Side-chain swaps in a minibinder against a bacterial transcriptional regulator

The target was a bacterial protein annotated as a predicted transcriptional regulator, or possibly one domain of it.

Target sequence: MKNCNELDIAEVAKLSGLPASTLRYYEEKGLIKSIGREGLKRIFRSTVIDQLGLISLGQYAGFSLEEIGAMFSHDGKPKIDRAQLIEKASELDQLIQRMETMRDSIIHVANCPEPNQLECPRFQTLIRSAARKRHNEGRLKGKPGKSQQGKGEKD

Starting binder sequence: SRRRGRRPMSEEARKLAEVIRRLLRDRVNDSAHNPDIRRIFRRALEEVDMAVENFEDGEITEEELLNYLLMTFMEAAEEARAHGAPPFIFAR

Structure prediction before any mutation:
Amino acid sequence: MKNCNELDIAEVAKLSGLPASTLRYYEEKGLIKSIGREGLKRIFRSTVIDQLGLISLGQYAGFSLEEIGAMFSHDGKPKIDRAQLIEKASELDQLIQRMETMRDSIIHVANCPEPNQLECPRFQTLIRSAARKRHNEGRLKGKPGKSQQGKGEKD
Amino acid sequence: SRRRGRRPMSEEARKLAEVIRRLLRDRVNDSAHNPDIRRIFRRALEEVDMAVENFEDGEITEEELLNYLLMTFMEAAEEARAHGAPPFIFAR
Repeated sequence: MKNCNELDIAEVAKLSGLPASTLRYYEEKGLIKSIGREGLKRIFRSTVIDQLGLISLGQYAGFSLEEIGAMFSHDGKPKIDRAQLIEKASELDQLIQRMETMRDSIIHVANCPEPNQLECPRFQTLIRSAARKRHNEGRLKGKPGKSQQGKGEKD
Repeated sequence: SRRRGRRPMSEEARKLAEVIRRLLRDRVNDSAHNPDIRRIFRRALEEVDMAVENFEDGEITEEELLNYLLMTFMEAAEEARAHGAPPFIFAR
């Protein structure tokens, strides 16, 4: 049994909620580091859970893994300045504003005096957006995939 | 044929499309180890490109484009999360 300061990759996956494949990838990219192996299993310090929390926080904010790695590497000083954080917040604000507009459209439909809500122009706009998406998704799903077995069954 | 000229996007549509493409592309690049997640985000990028083309060709309105972009991002994020992807800021 390992001491309380060490976790194998399965324990890290359970505590963090991340698949083991993701943890191996993070180690390959230098975002986390194992401290050794016990047989075939990678062993981590228990502080890896906090490191994974910090990575998740960066991803919540919309940073790439490359940007997160640069933020915490080298001499321990942050590499991302305050202007970069503000720019990221501005990007998130674009999404928030669009979501607010969609919510407002739904409220408008709910309060629309039209006897048949399907005639509401704002509702029709939402319907057409969804219908266009469904049409385009159908075209993408019809494309051949890599699993195509069309290797000339010439035999 | 209606291919004489493309309609320009407004500043709002351009900014939203750019932000969504960037977020999706970053997740494609971050997901090299998980082909299912990578495929979800790659397909979302293809949908964004189709929607922009639909708008530029006059097939949908700008408001329809803006809704489409948000729907595409939200669907991809939800589907990828079901496959174990790290959450965006909308996960609770």

All structures and changes in binding described here were computed, and none was checked by experiment.

1. The starting binder, the first template, received R43→E, E46→I and L70→I. Its R43 and E46, in helix 2, both rested on target L140, while L70, in helix 3, lay against target R98, M99 and M102. Predicted binding was essentially unchanged, and the template was kept. All three replacements retained those partners, suggesting that these spots accepted some variety in shape and, beside target L140, in charge.

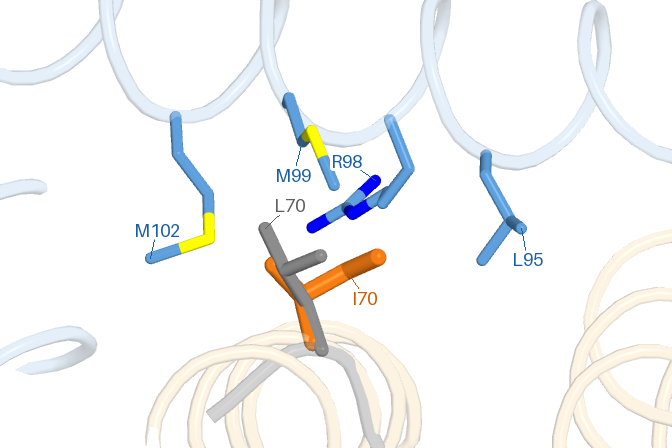
The L70→I swap near target L95, R98, M99 and M102, with the old side chain gray, the new one orange and target residues blue. Only one of the repeated predictions is pictured each time, with dashes for its possible hydrogen bonds; some don't hold up in repeat predictions, and the text doesn't count them.

2. The swaps E59→D and E63→Y altered two salt bridges: binder loop residue E59 had paired with target R132, and E63, in helix 3, with target R98 while also touching T125. This mutant scored below the template. D59 and Y63 only grazed those partners. Aspartate is shorter than glutamate and tyrosine is uncharged, so the loss of either ion pair could have been responsible.

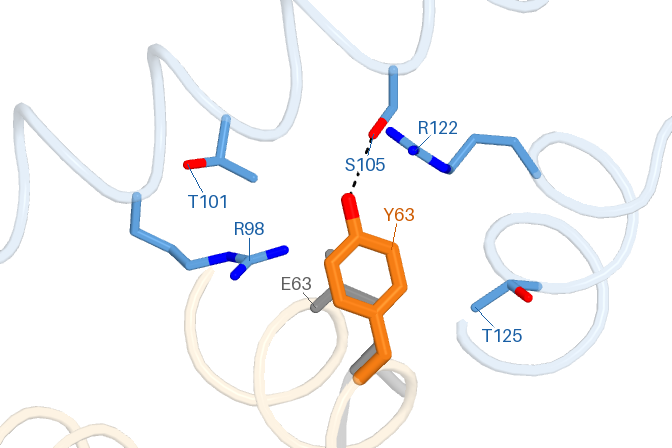
The E63→Y swap beside target R98, T101 and T125.

3. Next came D30→N, E59→D and Y68→F. Binder D30, in helix 1, had touched target S64 and L65 and hydrogen-bonded to the L65 backbone. E59 had paired with target R132, and Y68, in helix 3, had lain against target R132 and K133 while bonding to N136. The combination was predicted to diminish binding and was dropped. N30 kept its backbone bond but left target S64, D59 lost the salt bridge, and F68, lacking a hydroxyl, lost the hydrogen bond. These small losses may have added up.

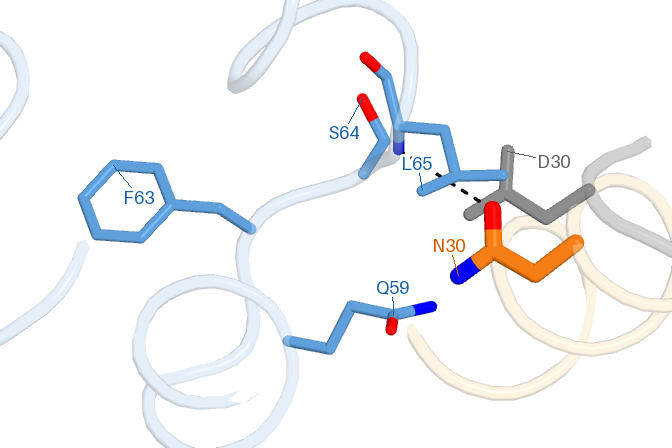
The D30→N swap beside target F63, S64 and L65.

4. Three binder glutamates changed through E46→P, E64→D and E75→D. E46 had touched target L140. In helix 3, E64 had made a salt bridge to target R128 and a backbone hydrogen bond to S129, and E75 had paired with target K133. Predicted binding was reduced, so the template stood. D75 kept its salt bridge, but D64 scarcely reached the target and P46 had no stable contact. Proline lacks the backbone NH that a helix needs, so a disturbed helix 2 was one plausible cause, and the shortened acid at 64 another.

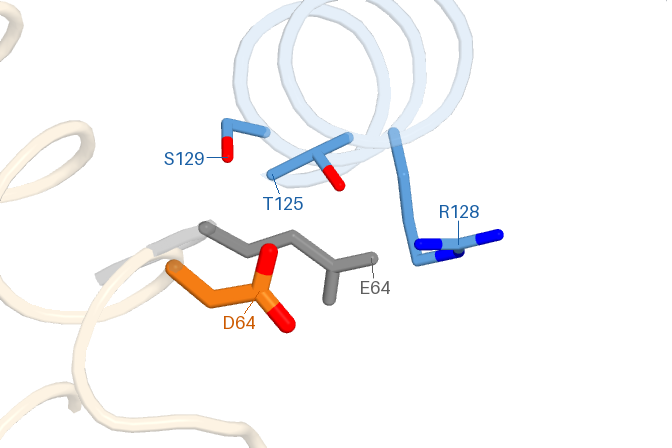
The E64→D swap beside target T125, R128 and S129.

5. This mutant combined V19→S with E75→R. Binder V19, in helix 1, had nestled against target E91 and Q94, and E75 had paired with target K133. The swaps were predicted to be damaging and were not kept. S19 hydrogen-bonded to target Q94 but offered less nonpolar surface. R75 sat close to the like charge of target R132, and binder E47 also lost its bridge to K133. A positive charge probably suited this basic patch poorly.

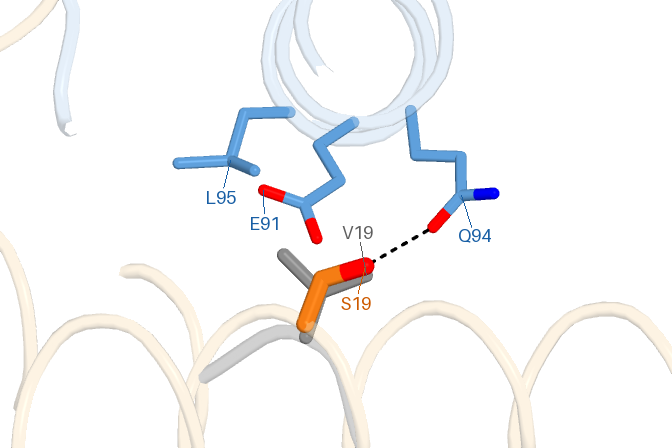
The V19→S swap beside target E91, Q94 and L95.

6. L23→K, E59→D and P87→N were made together. Binder L23, in helix 1, had only brushed target G62 and L95, E59 had paired with target R132, and P87, in the C-terminal loop, had rested on target Y60. The mutant scored level with the template, which remained. K23 gained a salt bridge to target E91, while D59 and N87 nearly lost contact. Gains may have offset losses, or the bridge from binder position 59 may have mattered little.

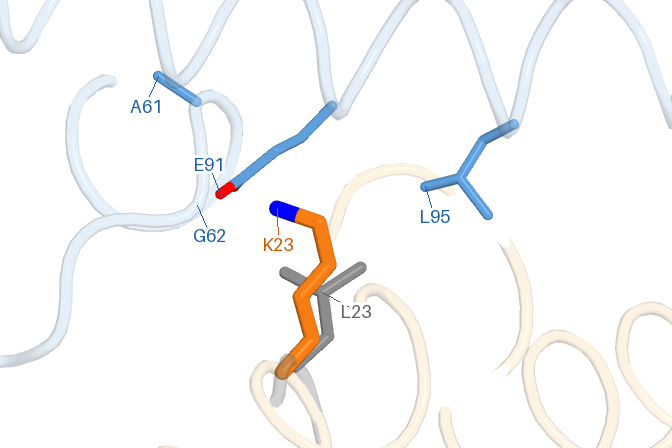
The L23→K swap beside target G62, E91 and L95.

7. The next swaps were R43→W, Y68→H and I89→V. Binder R43 had touched target L140, Y68 had contacted target R132, K133 and N136, and loop residue I89 had leaned on target Y60 with a backbone-to-backbone hydrogen bond. The set was predicted to be tolerated, without displacing the template. W43 made little contact. H68 kept its packing and bonded to the target S129 backbone instead of N136, and V89 still held Y60. Preserving these roles probably mattered more than the exact residues.

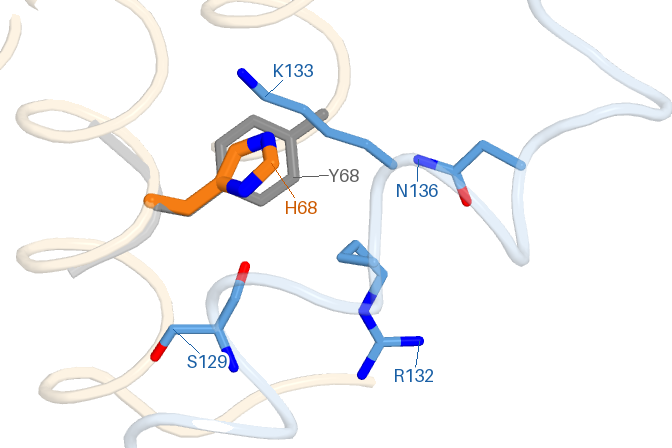
The Y68→H swap beside target S129, R132, K133 and N136.

8. E46→D and L70→V shortened two binder side chains, the first of which had touched target L140 and the second target R98, M99 and M102. Predicted binding hardly moved, and the template stayed. Both smaller residues reached the same partners. With leucine, isoleucine and valine all accommodated, binder position 70 seemed to need no particular aliphatic shape.

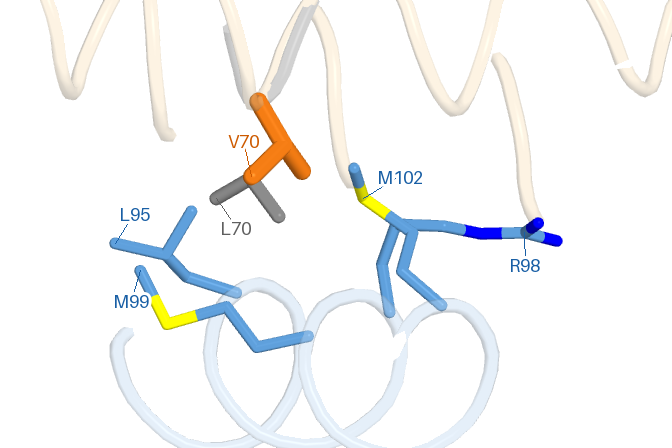
The L70→V swap beside target L95, R98, M99 and M102.

9. This mutant carried I20→T, D30→A and L66→Y. Binder I20, in helix 1, had touched target L95, D30 had held target S64 and L65, and L66, in helix 3, had pressed against target R98. It scored far below the template and was discarded. The complex could not be modelled reliably, so its contacts were unknown. Added polarity at 20, a missing hydrogen-bonding group at 30 or extra bulk at 66 could each have contributed.

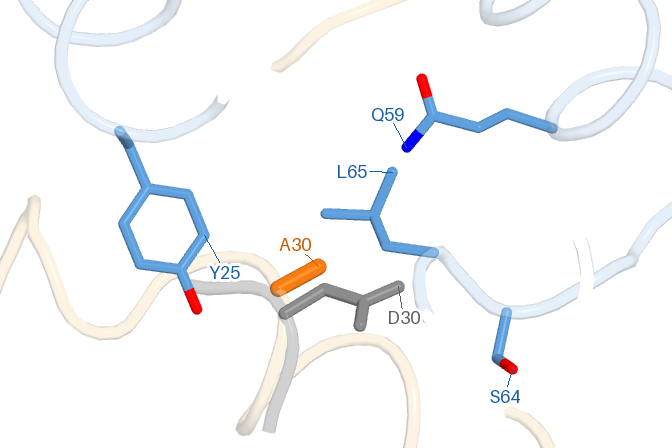
The D30→A swap beside target Y25, S64 and L65.

10. A32→L, H33→V and I60→T all fell in binder loops. A32 and H33 had rested on target Y25, with H33 also hydrogen-bonding to target T22, and I60 had touched target R132. Predicted binding was sharply reduced, leaving the template in place. No trustworthy binding geometry emerged. Valine cannot reproduce histidine's side-chain hydrogen bond, and leucine may have crowded target Y25, but both explanations were conjecture.

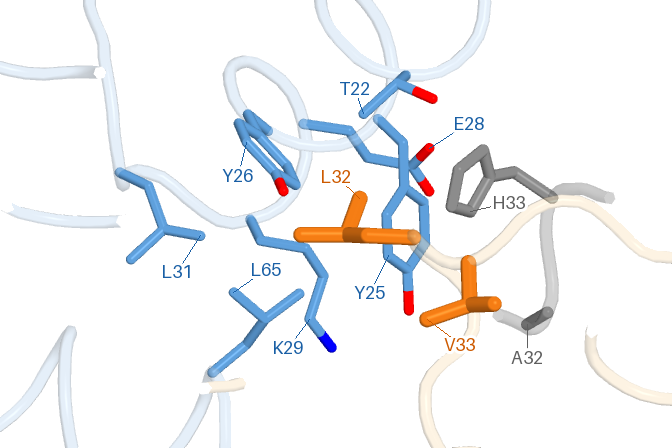
The H33→V and A32→L swaps laid onto the template's pose, near target T22, Y25 and L65.

11. Helix 1 received I20→V and R22→K. Binder I20 had touched target L95, and R22 had formed a salt bridge with target E91. The pair was predicted to boost binding, and this mutant became the template. V20 barely met L95, but K22 bridged both target E67 and E91, despite the nearby positive K88. Binder N29 also gained a backbone hydrogen bond to target Y25. Lysine's access to two acids was a plausible reason, although neither swap was tried alone.

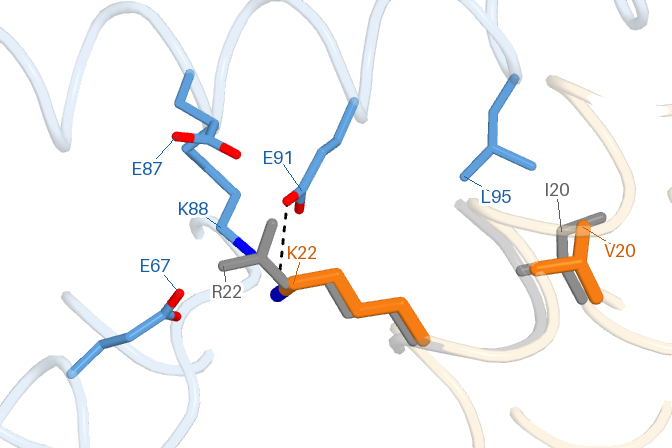
The R22→K and I20→V swaps near target E67, K88, E91 and L95.

12. E47→N, E63→K and E75→Q removed three binder acids. E47, in helix 2, had paired with target K133 and touched E137 and L140. E63 had paired with target R98, and E75 with target K133 and R134. The mutant was predicted to diminish binding greatly and was set aside. N47 touched only target L140, K63 hardly touched anything, and Q75 retained just a hydrogen bond to K133. Stripping so much negative charge from opposite a basic surface was the likely cost.

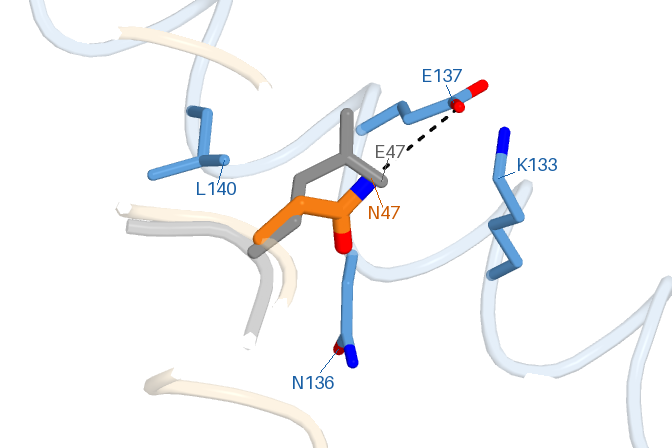
The E47→N swap beside target K133, E137 and L140.

13. The swaps were K15→R, E47→L and E53→D. Binder K15, in helix 1, had skimmed target Q94. E47 had paired with target K133 but lay near the like-charged E137, and E53, in helix 2, had no lasting contact. This mutant scored above the template and replaced it. R15 gained a salt bridge to target E87 and a hydrogen bond to S90, while D53 stayed clear. L47 packed against target N136, E137 and L140, and may have helped by exchanging acid-to-acid repulsion for nonpolar contact.

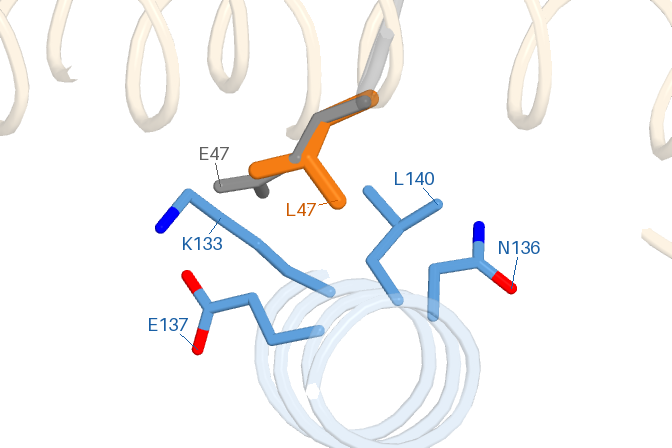
The E47→L swap beside target K133, N136, E137 and L140.

14. R15→K, a reversion, was combined with I89→A and R92→Q. Binder R15 had contacted target E87, S90 and Q94, I89 had held target Y60, and the terminal R92 had no steady partner. Predicted binding was improved, making this the new template. K15 touched only target Q94, A89 preserved both the packing and the backbone bond to Y60, and Q92 remained free. Binder L16 and V19 gained contact with target L95, but the contacts did not clearly explain the improvement.

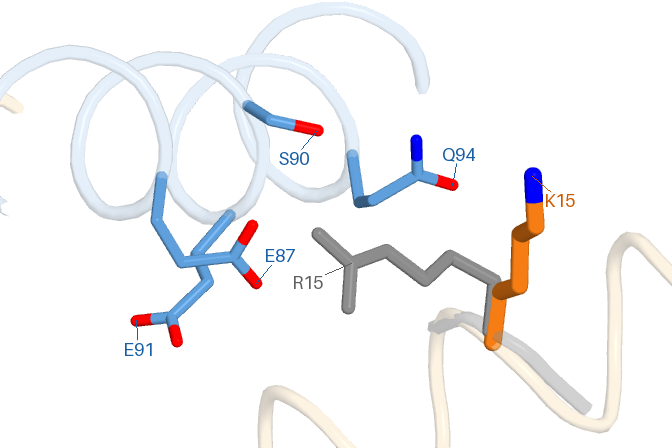
The R15→K swap beside target E87, S90, E91 and Q94.

15. K15→R was tried again, with R43→K and E46→A. Binder K15 had touched target Q94, R43 had just grazed target E137, L140 and K141, and E46 had rested on L140. The swaps were predicted to be neutral, and the template was retained. K43 remained peripheral, and A46 still met target L140. R15 recovered its bonds to target E87 and S90 with no net benefit, which suggested that it had not driven the gain in mutant 13.

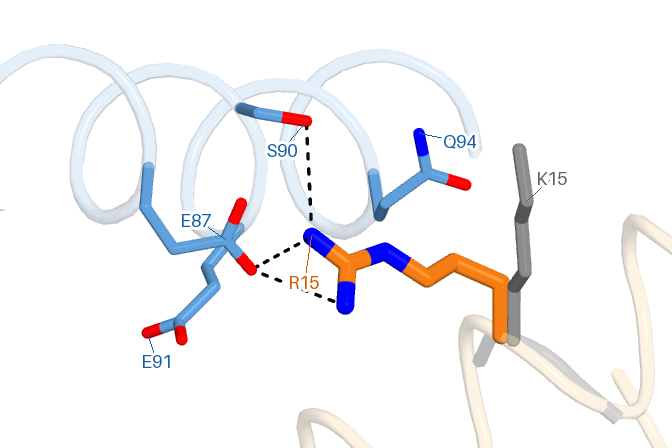
The K15→R swap beside target E87, S90 and Q94.

16. This mutant contained K22→T, D30→E and E59→A. Binder K22 had paired with target E67 and touched E91, D30 had held target S64 and L65, and E59 had paired with target R132. The set was predicted to be severely damaging and was rejected. T22 lost stable contact and A59 nearly did, whereas E30 kept aspartate's contacts. Since the bridge from 59 had been lost in mutant 6 without net harm, losing the lysine was a stronger suspect, though the longer acid at 30 could not be excluded.

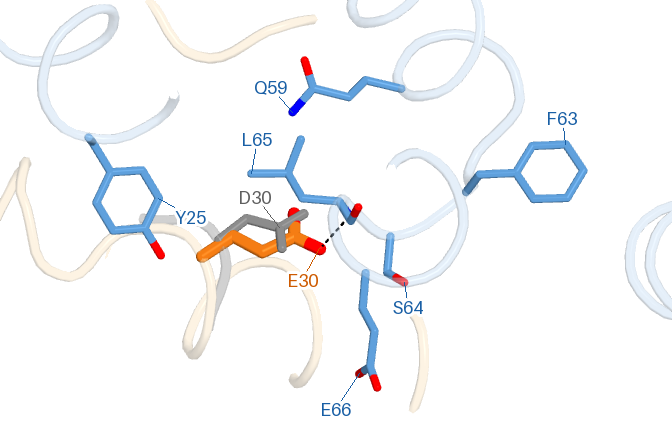
The D30→E swap beside target S64, L65 and E66.

17. H33→F and M74→W introduced two large aromatic side chains. Binder H33 had bonded to target T22 and rested on Y25, and M74, in helix 3, had touched target M99. The mutant scored far below the template, which was kept. Its placement on the target was too uncertain for contacts to be assigned. Like valine earlier, phenylalanine could not supply histidine's hydrogen bond, and rigid tryptophan may have fitted poorly where flexible methionine had been.

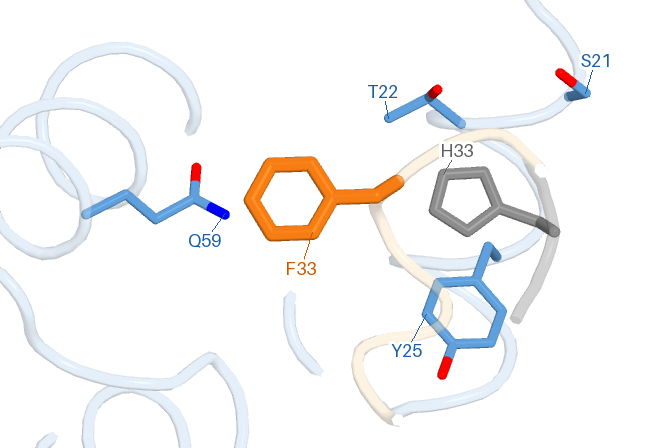
The H33→F swap laid onto the template's pose, near target S21, T22 and Y25.

18. V19→R, E63→L and L66→W were combined. Binder V19 had packed against target E91, Q94 and L95, E63 had paired with target R98 and touched T125, and L66 had lain against R98. Predicted binding fell steeply, and the template stood. R19 bonded to target Q94 but left L95, L63 kept only target T125, and W66 still touched R98. The lost salt bridge and nonpolar contact were plausible causes, as was bulk at 66.

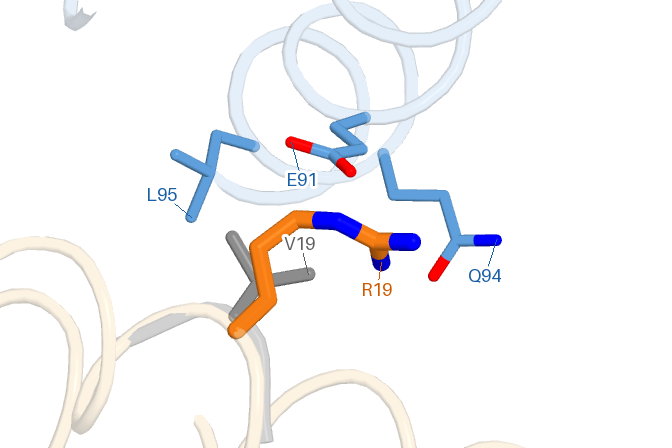
The V19→R swap beside target E91, Q94 and L95.

The best design overall was mutant 14, which carried I20→V, R22→K, E47→L, E53→D, I89→A and R92→Q relative to the start. Its predicted binding was greatly improved, and its interface was modelled with confidence.

Final binder sequence: SRRRGRRPMSEEARKLAEVVRKLLRDRVNDSAHNPDIRRIFRRALELVDMAVDNFEDGEITEEELLNYLLMTFMEAAEEARAHGAPPFAFAQ

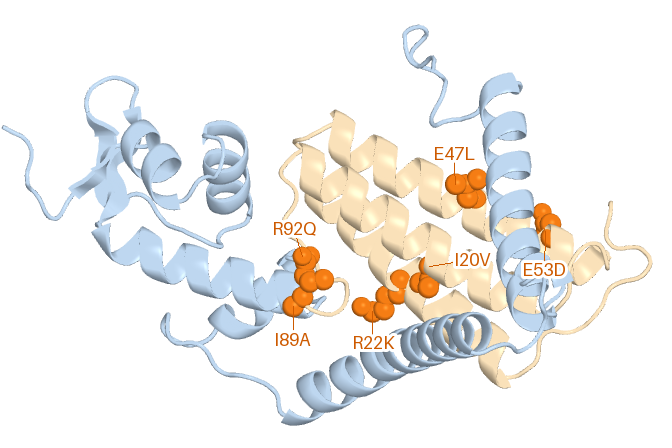
The whole final complex, with the target pale blue, the binder pale orange and side chains that differ from the start as orange spheres.

Because swaps always came in groups, preferences at single positions remained inferences. The predictions favored nonpolar binder residues at 16, 19, 70, 71, 73, 74 and 90 over the target's L95, M99 and M102, and leucine at 47 beside target E137 and L140. Around these, they favored complementary charges: binder K22 facing target E67 and E91, and glutamates at 63, 64 and 75 facing target R98, R128 and K133. Binder D30 and H33 supplied hydrogen bonds to the target's L65 backbone and T22, while a small residue at 89 sufficed to hold target Y60. Binder positions 15 and 43 were permissive, as was 46 apart from proline.

The predictions argued against removing or reversing the binder's charge at 22, 63 or 75, shortening E64, and replacing D30 or H33. They also disfavored polar residues at 19 and large aromatic side chains at 66 or 74.